# Mutating a nanobody against a DUF4276 family protein

The nanobody covered a surface of helices and loops on its target, a DUF4276 family protein, where acidic side chains and arginines lay among hydrophobic patches. Every structure and binding outcome described here was predicted by computer, not measured.

Target sequence: MRSNNLASALVPVIPVRMTEAWLLLDESAIRRVAGNPRGKTDLGLPKAHQVESIADPKELLDQCLLTAANVTGRRRDSLRKRFPQNRRQLLERLDRNGPITQLASWKLLLSDIESVTARWTSND

Starting nanobody: QVQLQESGGGLVQAGGSLRLSCAASGTLSPNTKMGWYRQAPGKEREFVATISNIETTYYADSVKGRFTISRDNAKNTVYLQMNSLKPEDTAVYYCAVTSIITNRVSYWGQGTQVTVSS

Backbone model:
């Protein structure tokens, strides 16, 4: 009897900070999630080739969200409490066909998924 | 271009306190943090503390519990409250602006001398 654990087989071996780094690539999504989609304030976003080497991409992403919202006082404090939800919203909106496709970490994830899928197909 | 001006250094007895200030002029990139480094004579410059725009703080182990970093974002000013000073804290203290993207110091201040007499 063969037992497949698809959830275990599909879990990517990628650090959590790498998924947060991916979210830095989509300026328009950051502005929308921050509630200021037409804002023009410079966010200071990294270039694509820099994102995989950022030591603390969560901190950078939170600062970008704060800058994009362009809020002060109590609105700033309220936004800081919502950073986890905002990051989740960004992940749900991740464009799998966008700039992420050029990243080594993304290509590795796709390669791992393809390898696992091929093994399942050949075993069936 | 950013210029950093430190103030508040001086001579103090061991066990005493000092408060350093660093004001930044010009436009800071939104994704920077401000902090302090120090350099004693004949030694390499070492990290002391940083604070980000969202007020996340980090301290060197040698100063934890004695030093407190804070900032006033409206004034682009960072402060270092130094309590329970020891002769080993004697150094030139440099204000620094660090890129969160590269983890490199983008701007240095001119430094302010802190001397702790025993």
């Amino acid at each position: 009897m063969r037992s497949n654990n698809l959830a275990s087989a599909l879990v990517p071996v990628i650090p959590v900070r790498m998924t947060e780094a991916w979210l830095l690539l989509d300026e328009s999504a950051i502005r929308r999630v921050a509630g200021n989609p037409r804002g023009k304030t410079d966010l200071g976003l990294p270039k694509a080739h820099q994102v995989e080497s950022i030591a603390d991409p969560k901190e950078l992403l939170d600062q970008c969200l704060l800058t994009a919202a362009n809020v002060t006082g109590r609105r700033r404090d309220s936004l800081r409490k919502r950073f986890p939800q905002n990051r989740r919203q960004l992940l749900e909106r991740l464009d799998r066909n966008g700039p992420i496709t050029q990243l080594a970490s993304w290509k590795l994830l796709l390669s791992d998924i393809e390898s696992v899928t091929a093994r399942w197909t050949s075993n069936d | 271009q950013v210029q950093l001006q430190e103030s508040g250094g001086g001579l103090v007895q061991a066990g005493g306190s000092l408060r350093l200030s660093c004001a930044a002029s010009g436009t800071l990139s939104p994704n920077t943090k401000m902090g302090w480094y120090r350099q004693a004579p004949g030694k390499e410059r070492e990290f002391v503390a940083t604070i980000s725009n969202i007020e996340t703080t980090y301290y060197a182990d040698s100063v934890k519990g004695r030093f407190t970093i804070s900032r006033d974002n409206a004034k682009n000013t960072v402060y270092l409250q130094m309590n329970s000073l020891k002769p080993e804290d004697t150094a030139v203290y440099y204000c620094a602006v660090t890129s969160i993207i590269t983890n490199r110091v983008s701007y240095w201040g001119q430094g302010t001398q802190v001397t702790v007499s025993s």

Numbering is sequential along each chain, not by an antibody scheme. Initially, the binder's CDR1 laid P30 and N31 against the target loop around G44. In CDR2, I54 met the target's helical residues D62, Q63 and F83, while in CDR3, I100 and I101 touched target L60. Each design was compared with its parent sequence, the best one so far.

## E55D and T56S

Together, the CDR2 mutations E55D and T56S were predicted to be helpful. The shorter acid at binder position 55 switched its salt bridge from target R80 to R76, while position 56 still only grazed target E59. Binder K33 also gained a salt bridge to target E59, and binder P30 reached target D42. Neither mutation could be credited alone, and both were carried forward.

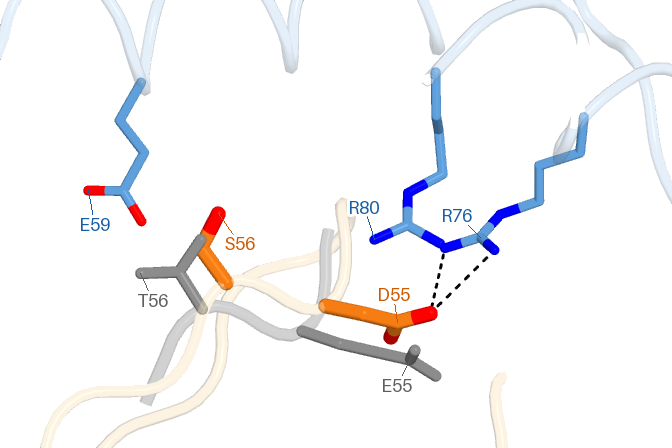
E55D and T56S, with old side chains in gray, new ones in orange, and target E59, R76 and R80 in blue. The close-ups each come from a single predicted structure, whose polar contacts are dashed; the text follows the consensus of the predictions, so the two can differ.

## T32E

T32E in CDR1 left the modelled interaction about as strong as before. Threonine had made a backbone hydrogen bond with target Q63, which glutamate merely brushed. A new contact between binder I54 and target E59 may have compensated. The parent sequence was retained.

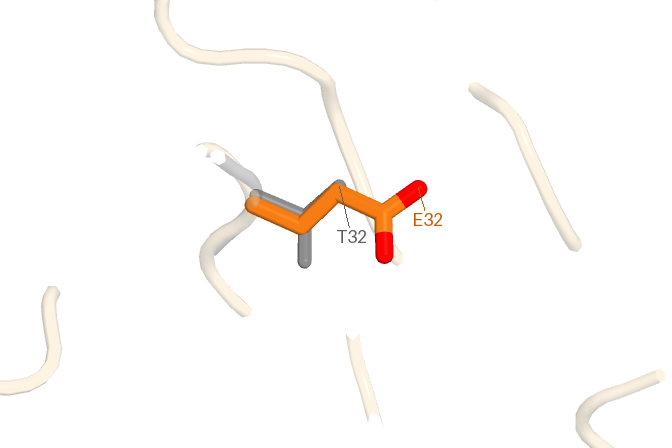
T32E, with no target residue near enough to be drawn.

## I100G and I101F

With I100G and I101F in CDR3, the modelled interaction got weaker. Glycine gave up most of the contact with target L60, although phenylalanine reached that leucine and formed a backbone hydrogen bond with target A55. Binder P30 and N53 lost backbone hydrogen bonds with target Q63, and new bonds to it apparently fell short. The pair was dropped.

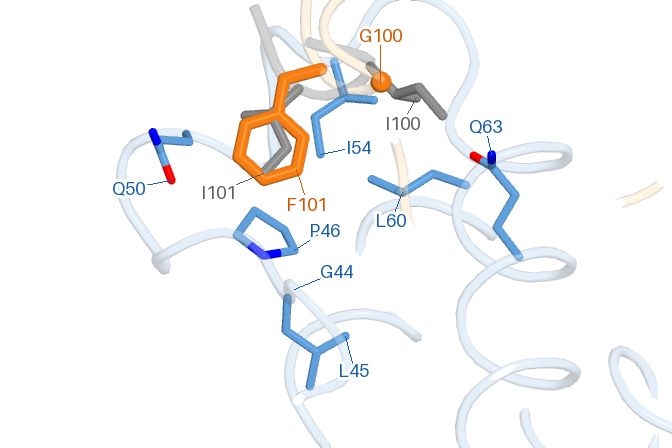
I100G and I101F beside target G44, L45, P46, Q50, I54, L60 and Q63.

## I54V

The binder's I54V mutation was predicted to be helpful and entered the parent sequence. Valine, one carbon smaller, let go of target D62 but kept Q63, L66, F83 and the backbone hydrogen bond with R80. Binder I100 gained contact with target E59, so the nanobody may have settled a little differently.

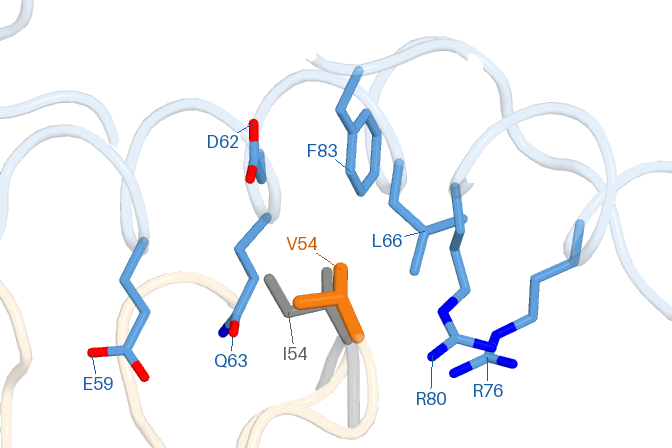
I54V among target E59, D62, Q63, L66, R76, R80 and F83.

## S52H and N53S

Combining S52H and N53S in CDR2 made the modelled interaction much weaker, and neither was kept. Histidine still lay against target E59, and serine hydrogen-bonded with target Q63 and R76. However, binder K33 lost its salt bridge, and binder T32 and V54 lost backbone hydrogen bonds. The larger histidine may have displaced these neighbours, though its effect was not isolated.

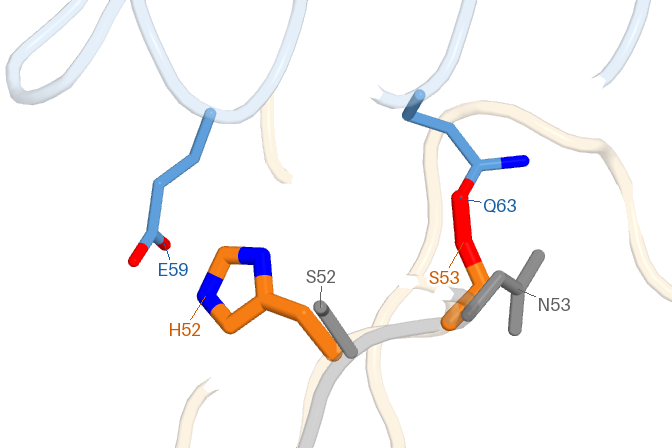
S52H and N53S with target E59 and Q63.

## I100R

I100R was predicted to be very harmful and was discarded. Isoleucine had rested against target E59 and L60, whereas the arginine design could not be placed reliably on the target. That left no new contacts to interpret.

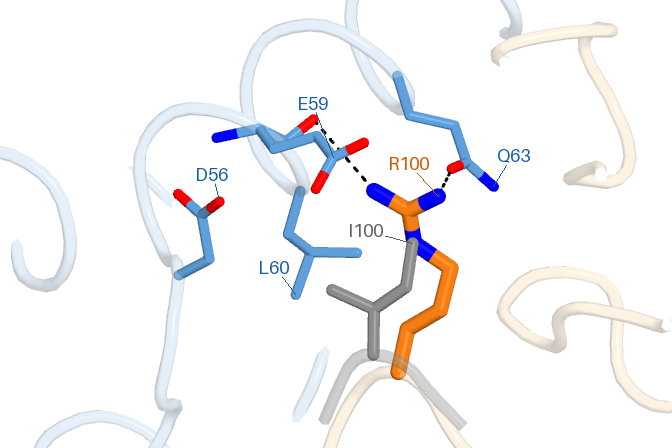
I100R near target D56, E59, L60 and Q63.

## I100K

I100K greatly weakened the modelled interaction and was rejected. Lysine stayed against target E59 and L60, adding a salt bridge to E59 and a hydrogen bond to Q63. Yet binder K33 lost its own bridge to E59, and binder T32 and N53 lost backbone bonds with Q63. The lysine seemed to compete for partners that were already engaged.

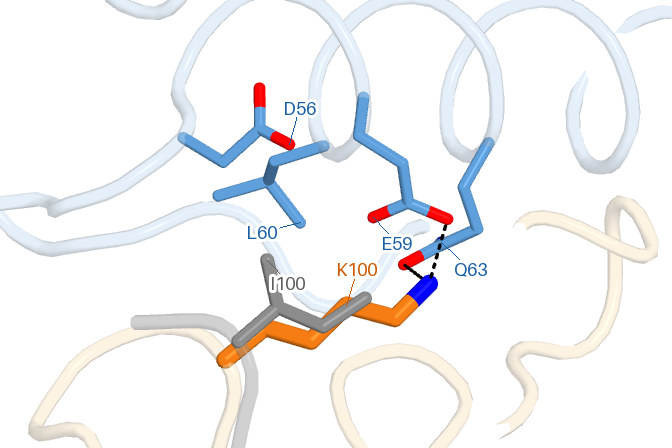
I100K near target D56, E59, L60 and Q63.

## P30G and V54M

The pairing of P30G and V54M was predicted to be very harmful. Glycine lost proline's contact with target L43, and methionine touched target D62 and R80 but left L66. The salt bridges from binder K33 to target E59 and binder D55 to target R76 disappeared. A looser CDR1 or a crowded CDR2 could have been responsible, and the parent sequence stood.

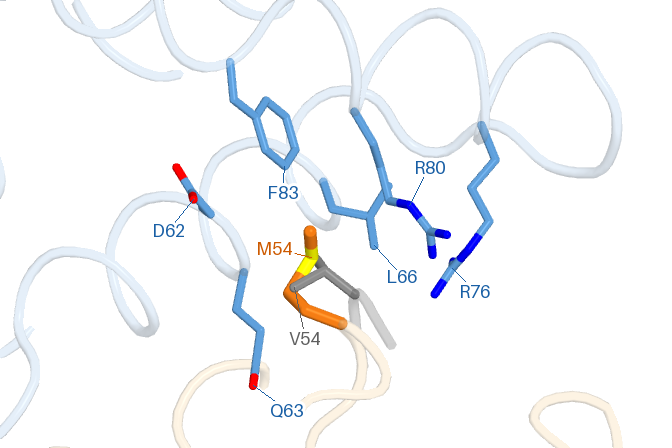
V54M among target D62, Q63, L66, R76, R80 and F83.

## V54Y

The modelled interaction got weaker with V54Y, so valine stayed. Like methionine, tyrosine exchanged target L66 for D62 and R80 while retaining Q63 and F83. This suggested that large side chains fitted poorly into the hydrophobic patch by L66.

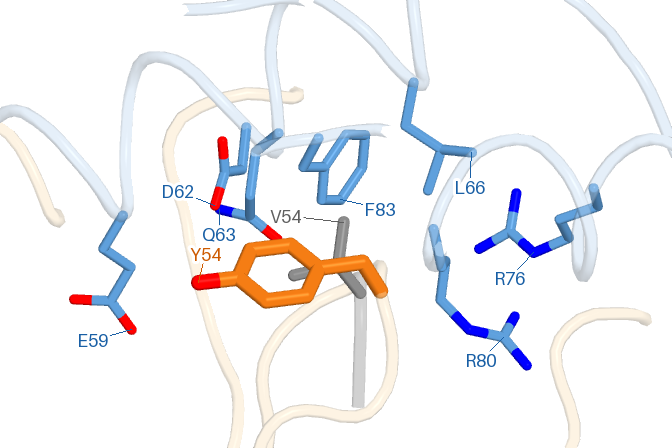
V54Y among target E59, D62, Q63, L66, R76, R80 and F83.

## I101F

On its own, I101F was predicted to be very harmful and was set aside. Isoleucine had sat against target P46 and Q50, but phenylalanine yielded no dependable binding arrangement. The ring may have been too bulky, and the neighbouring glycine in the earlier pair perhaps gave it some room.

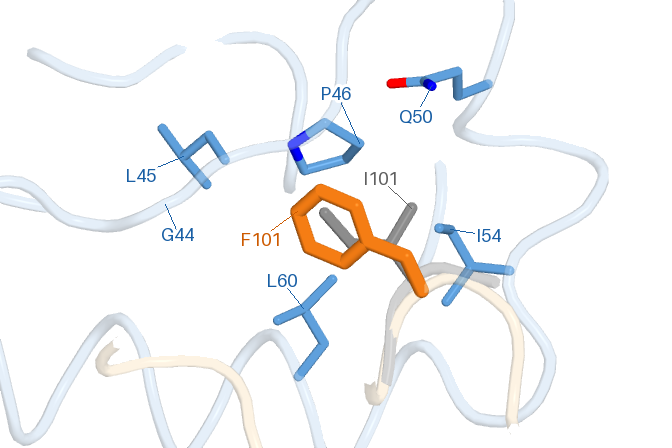
I101F beside target G44, L45, P46, Q50, I54 and L60.

## T32Q and S52F

T32Q with S52F produced a much weaker modelled interaction, and both were dropped. Glutamine lost threonine's backbone hydrogen bond with target Q63. Phenylalanine spread across target E59 and Q63, while binder K33 lost its salt bridge and binder P30 and N53 lost backbone bonds with Q63. As with histidine, bulk at position 52 was a plausible but unproven cause.

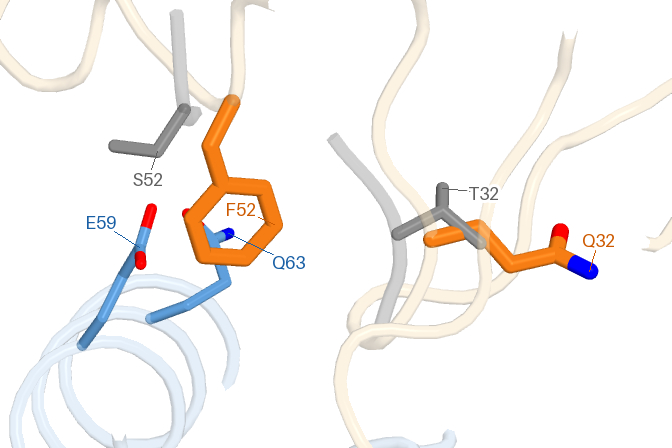
T32Q and S52F with target E59 and Q63.

## S99N and I100M

With S99N and I100M in CDR3, the modelled interaction got stronger, and both joined the parent sequence. Binder position 99 had no consistent target contact before or after. Methionine, flexible and uncharged, kept target E59 and L60 and extended to Q63, while binder S56 gained a hydrogen bond to E59. The contacts pointed toward methionine, but asparagine could have helped by shaping the loop.

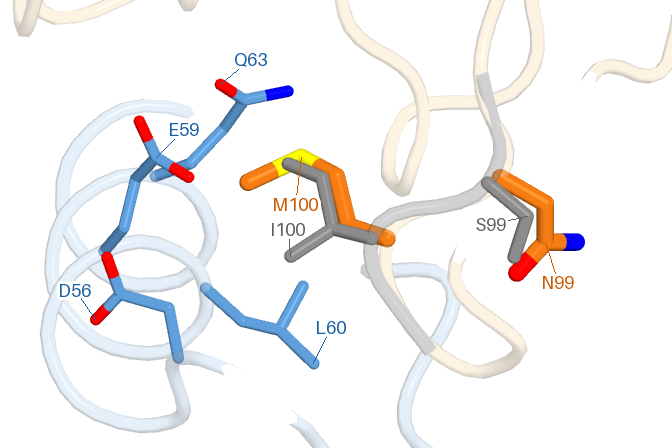
S99N and I100M near target D56, E59, L60 and Q63.

## V54I

The reversion V54I was predicted to be harmless. Isoleucine kept all of valine's contacts and added target E59 without a clear gain, so valine remained. The contacts did not explain why valine's earlier advantage was absent in this background.

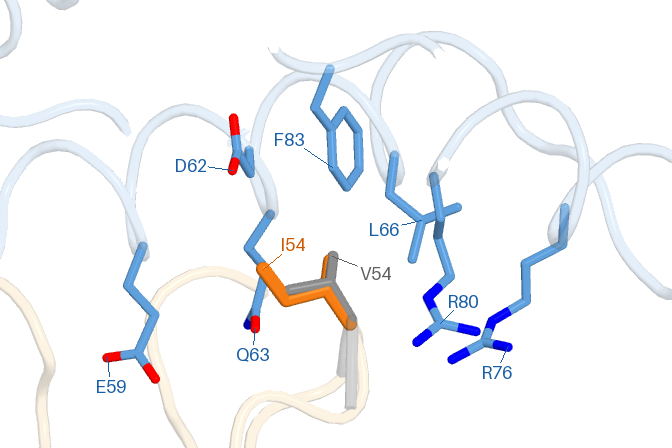
V54I among target E59, D62, Q63, L66, R76, R80 and F83.

## N53D and V54A

N53D and V54A left the modelled interaction essentially unchanged and were not adopted. Aspartate preserved asparagine's backbone hydrogen bonds with target Q63 and R76. Alanine lost target D62, Q63 and L66 but held F83 and the backbone bond with R80. Either that extra packing was dispensable or aspartate offset its loss.

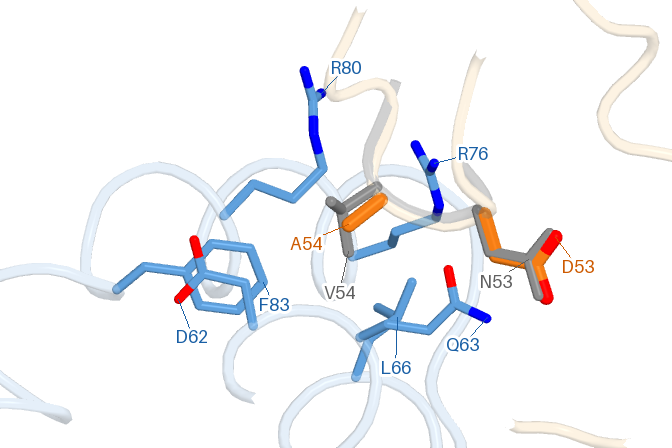
N53D and V54A with target D62, Q63, L66, R76, R80 and F83.

## I101V

I101V was predicted to be harmless. Valine, branched like isoleucine, still met target P46 and Q50, and binder N103 gained hydrogen bonds to the backbone of target S53 and A55. These brought no clear benefit, and the parent sequence kept isoleucine.

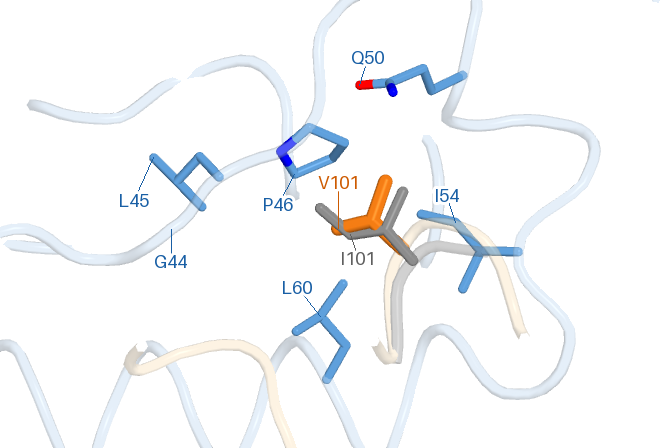
I101V beside target G44, L45, P46, Q50, I54 and L60.

## P30V and D55N

Introducing P30V and D55N weakened the modelled interaction, and neither was retained. Valine held target L43 and Q63 but lost D42. Neutral asparagine could not maintain the salt bridges that binder D55 by then made with target R76 and R80, and binder V54 lost its backbone bond with R80. The missing charge was a likely contributor, though P30V may have shared the blame.

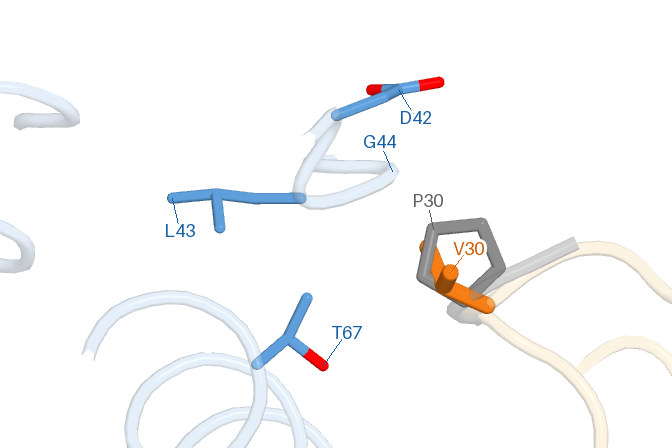
P30V beside target D42, L43, G44 and T67.

## The design with I54V, E55D, T56S, S99N and I100M

The best design carried these five mutations. Its modelled interaction was much stronger than the starting nanobody's, and its interface was predicted with confidence.

Final nanobody: QVQLQESGGGLVQAGGSLRLSCAASGTLSPNTKMGWYRQAPGKEREFVATISNVDSTYYADSVKGRFTISRDNAKNTVYLQMNSLKPEDTAVYYCAVTNMITNRVSYWGQGTQVTVSS

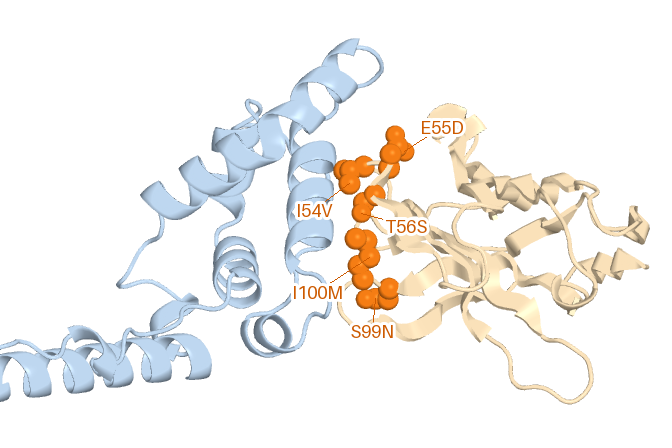
The final complex, with the target in pale blue, the binder in pale orange and side chains that differ from the start as orange spheres.

## What the predictions favored

The favored interface centred on target E59 and Q63. Binder K33 and S56 bonded with E59, while binder P30, T32 and N53 made backbone hydrogen bonds with Q63. Several of the weakest predicted designs lost the K33 salt bridge. The predictions also favored proline at binder position 30, a small serine at 52 and aspartate at 55 facing target R76 and R80, although these positions were only ever mutated alongside others.

Hydrophobic positions had to fit their patches. Binder position 54, by target L66 and F83, suited a compact aliphatic residue such as valine, whereas designs with tyrosine or methionine there fared worse. Binder position 100, over target L60, suited methionine or isoleucine, and position 101, against target P46 and Q50, suited isoleucine or valine. The predictions argued against phenylalanine at 101 and against a positive charge at 100, even with the target's acidic E59 so close.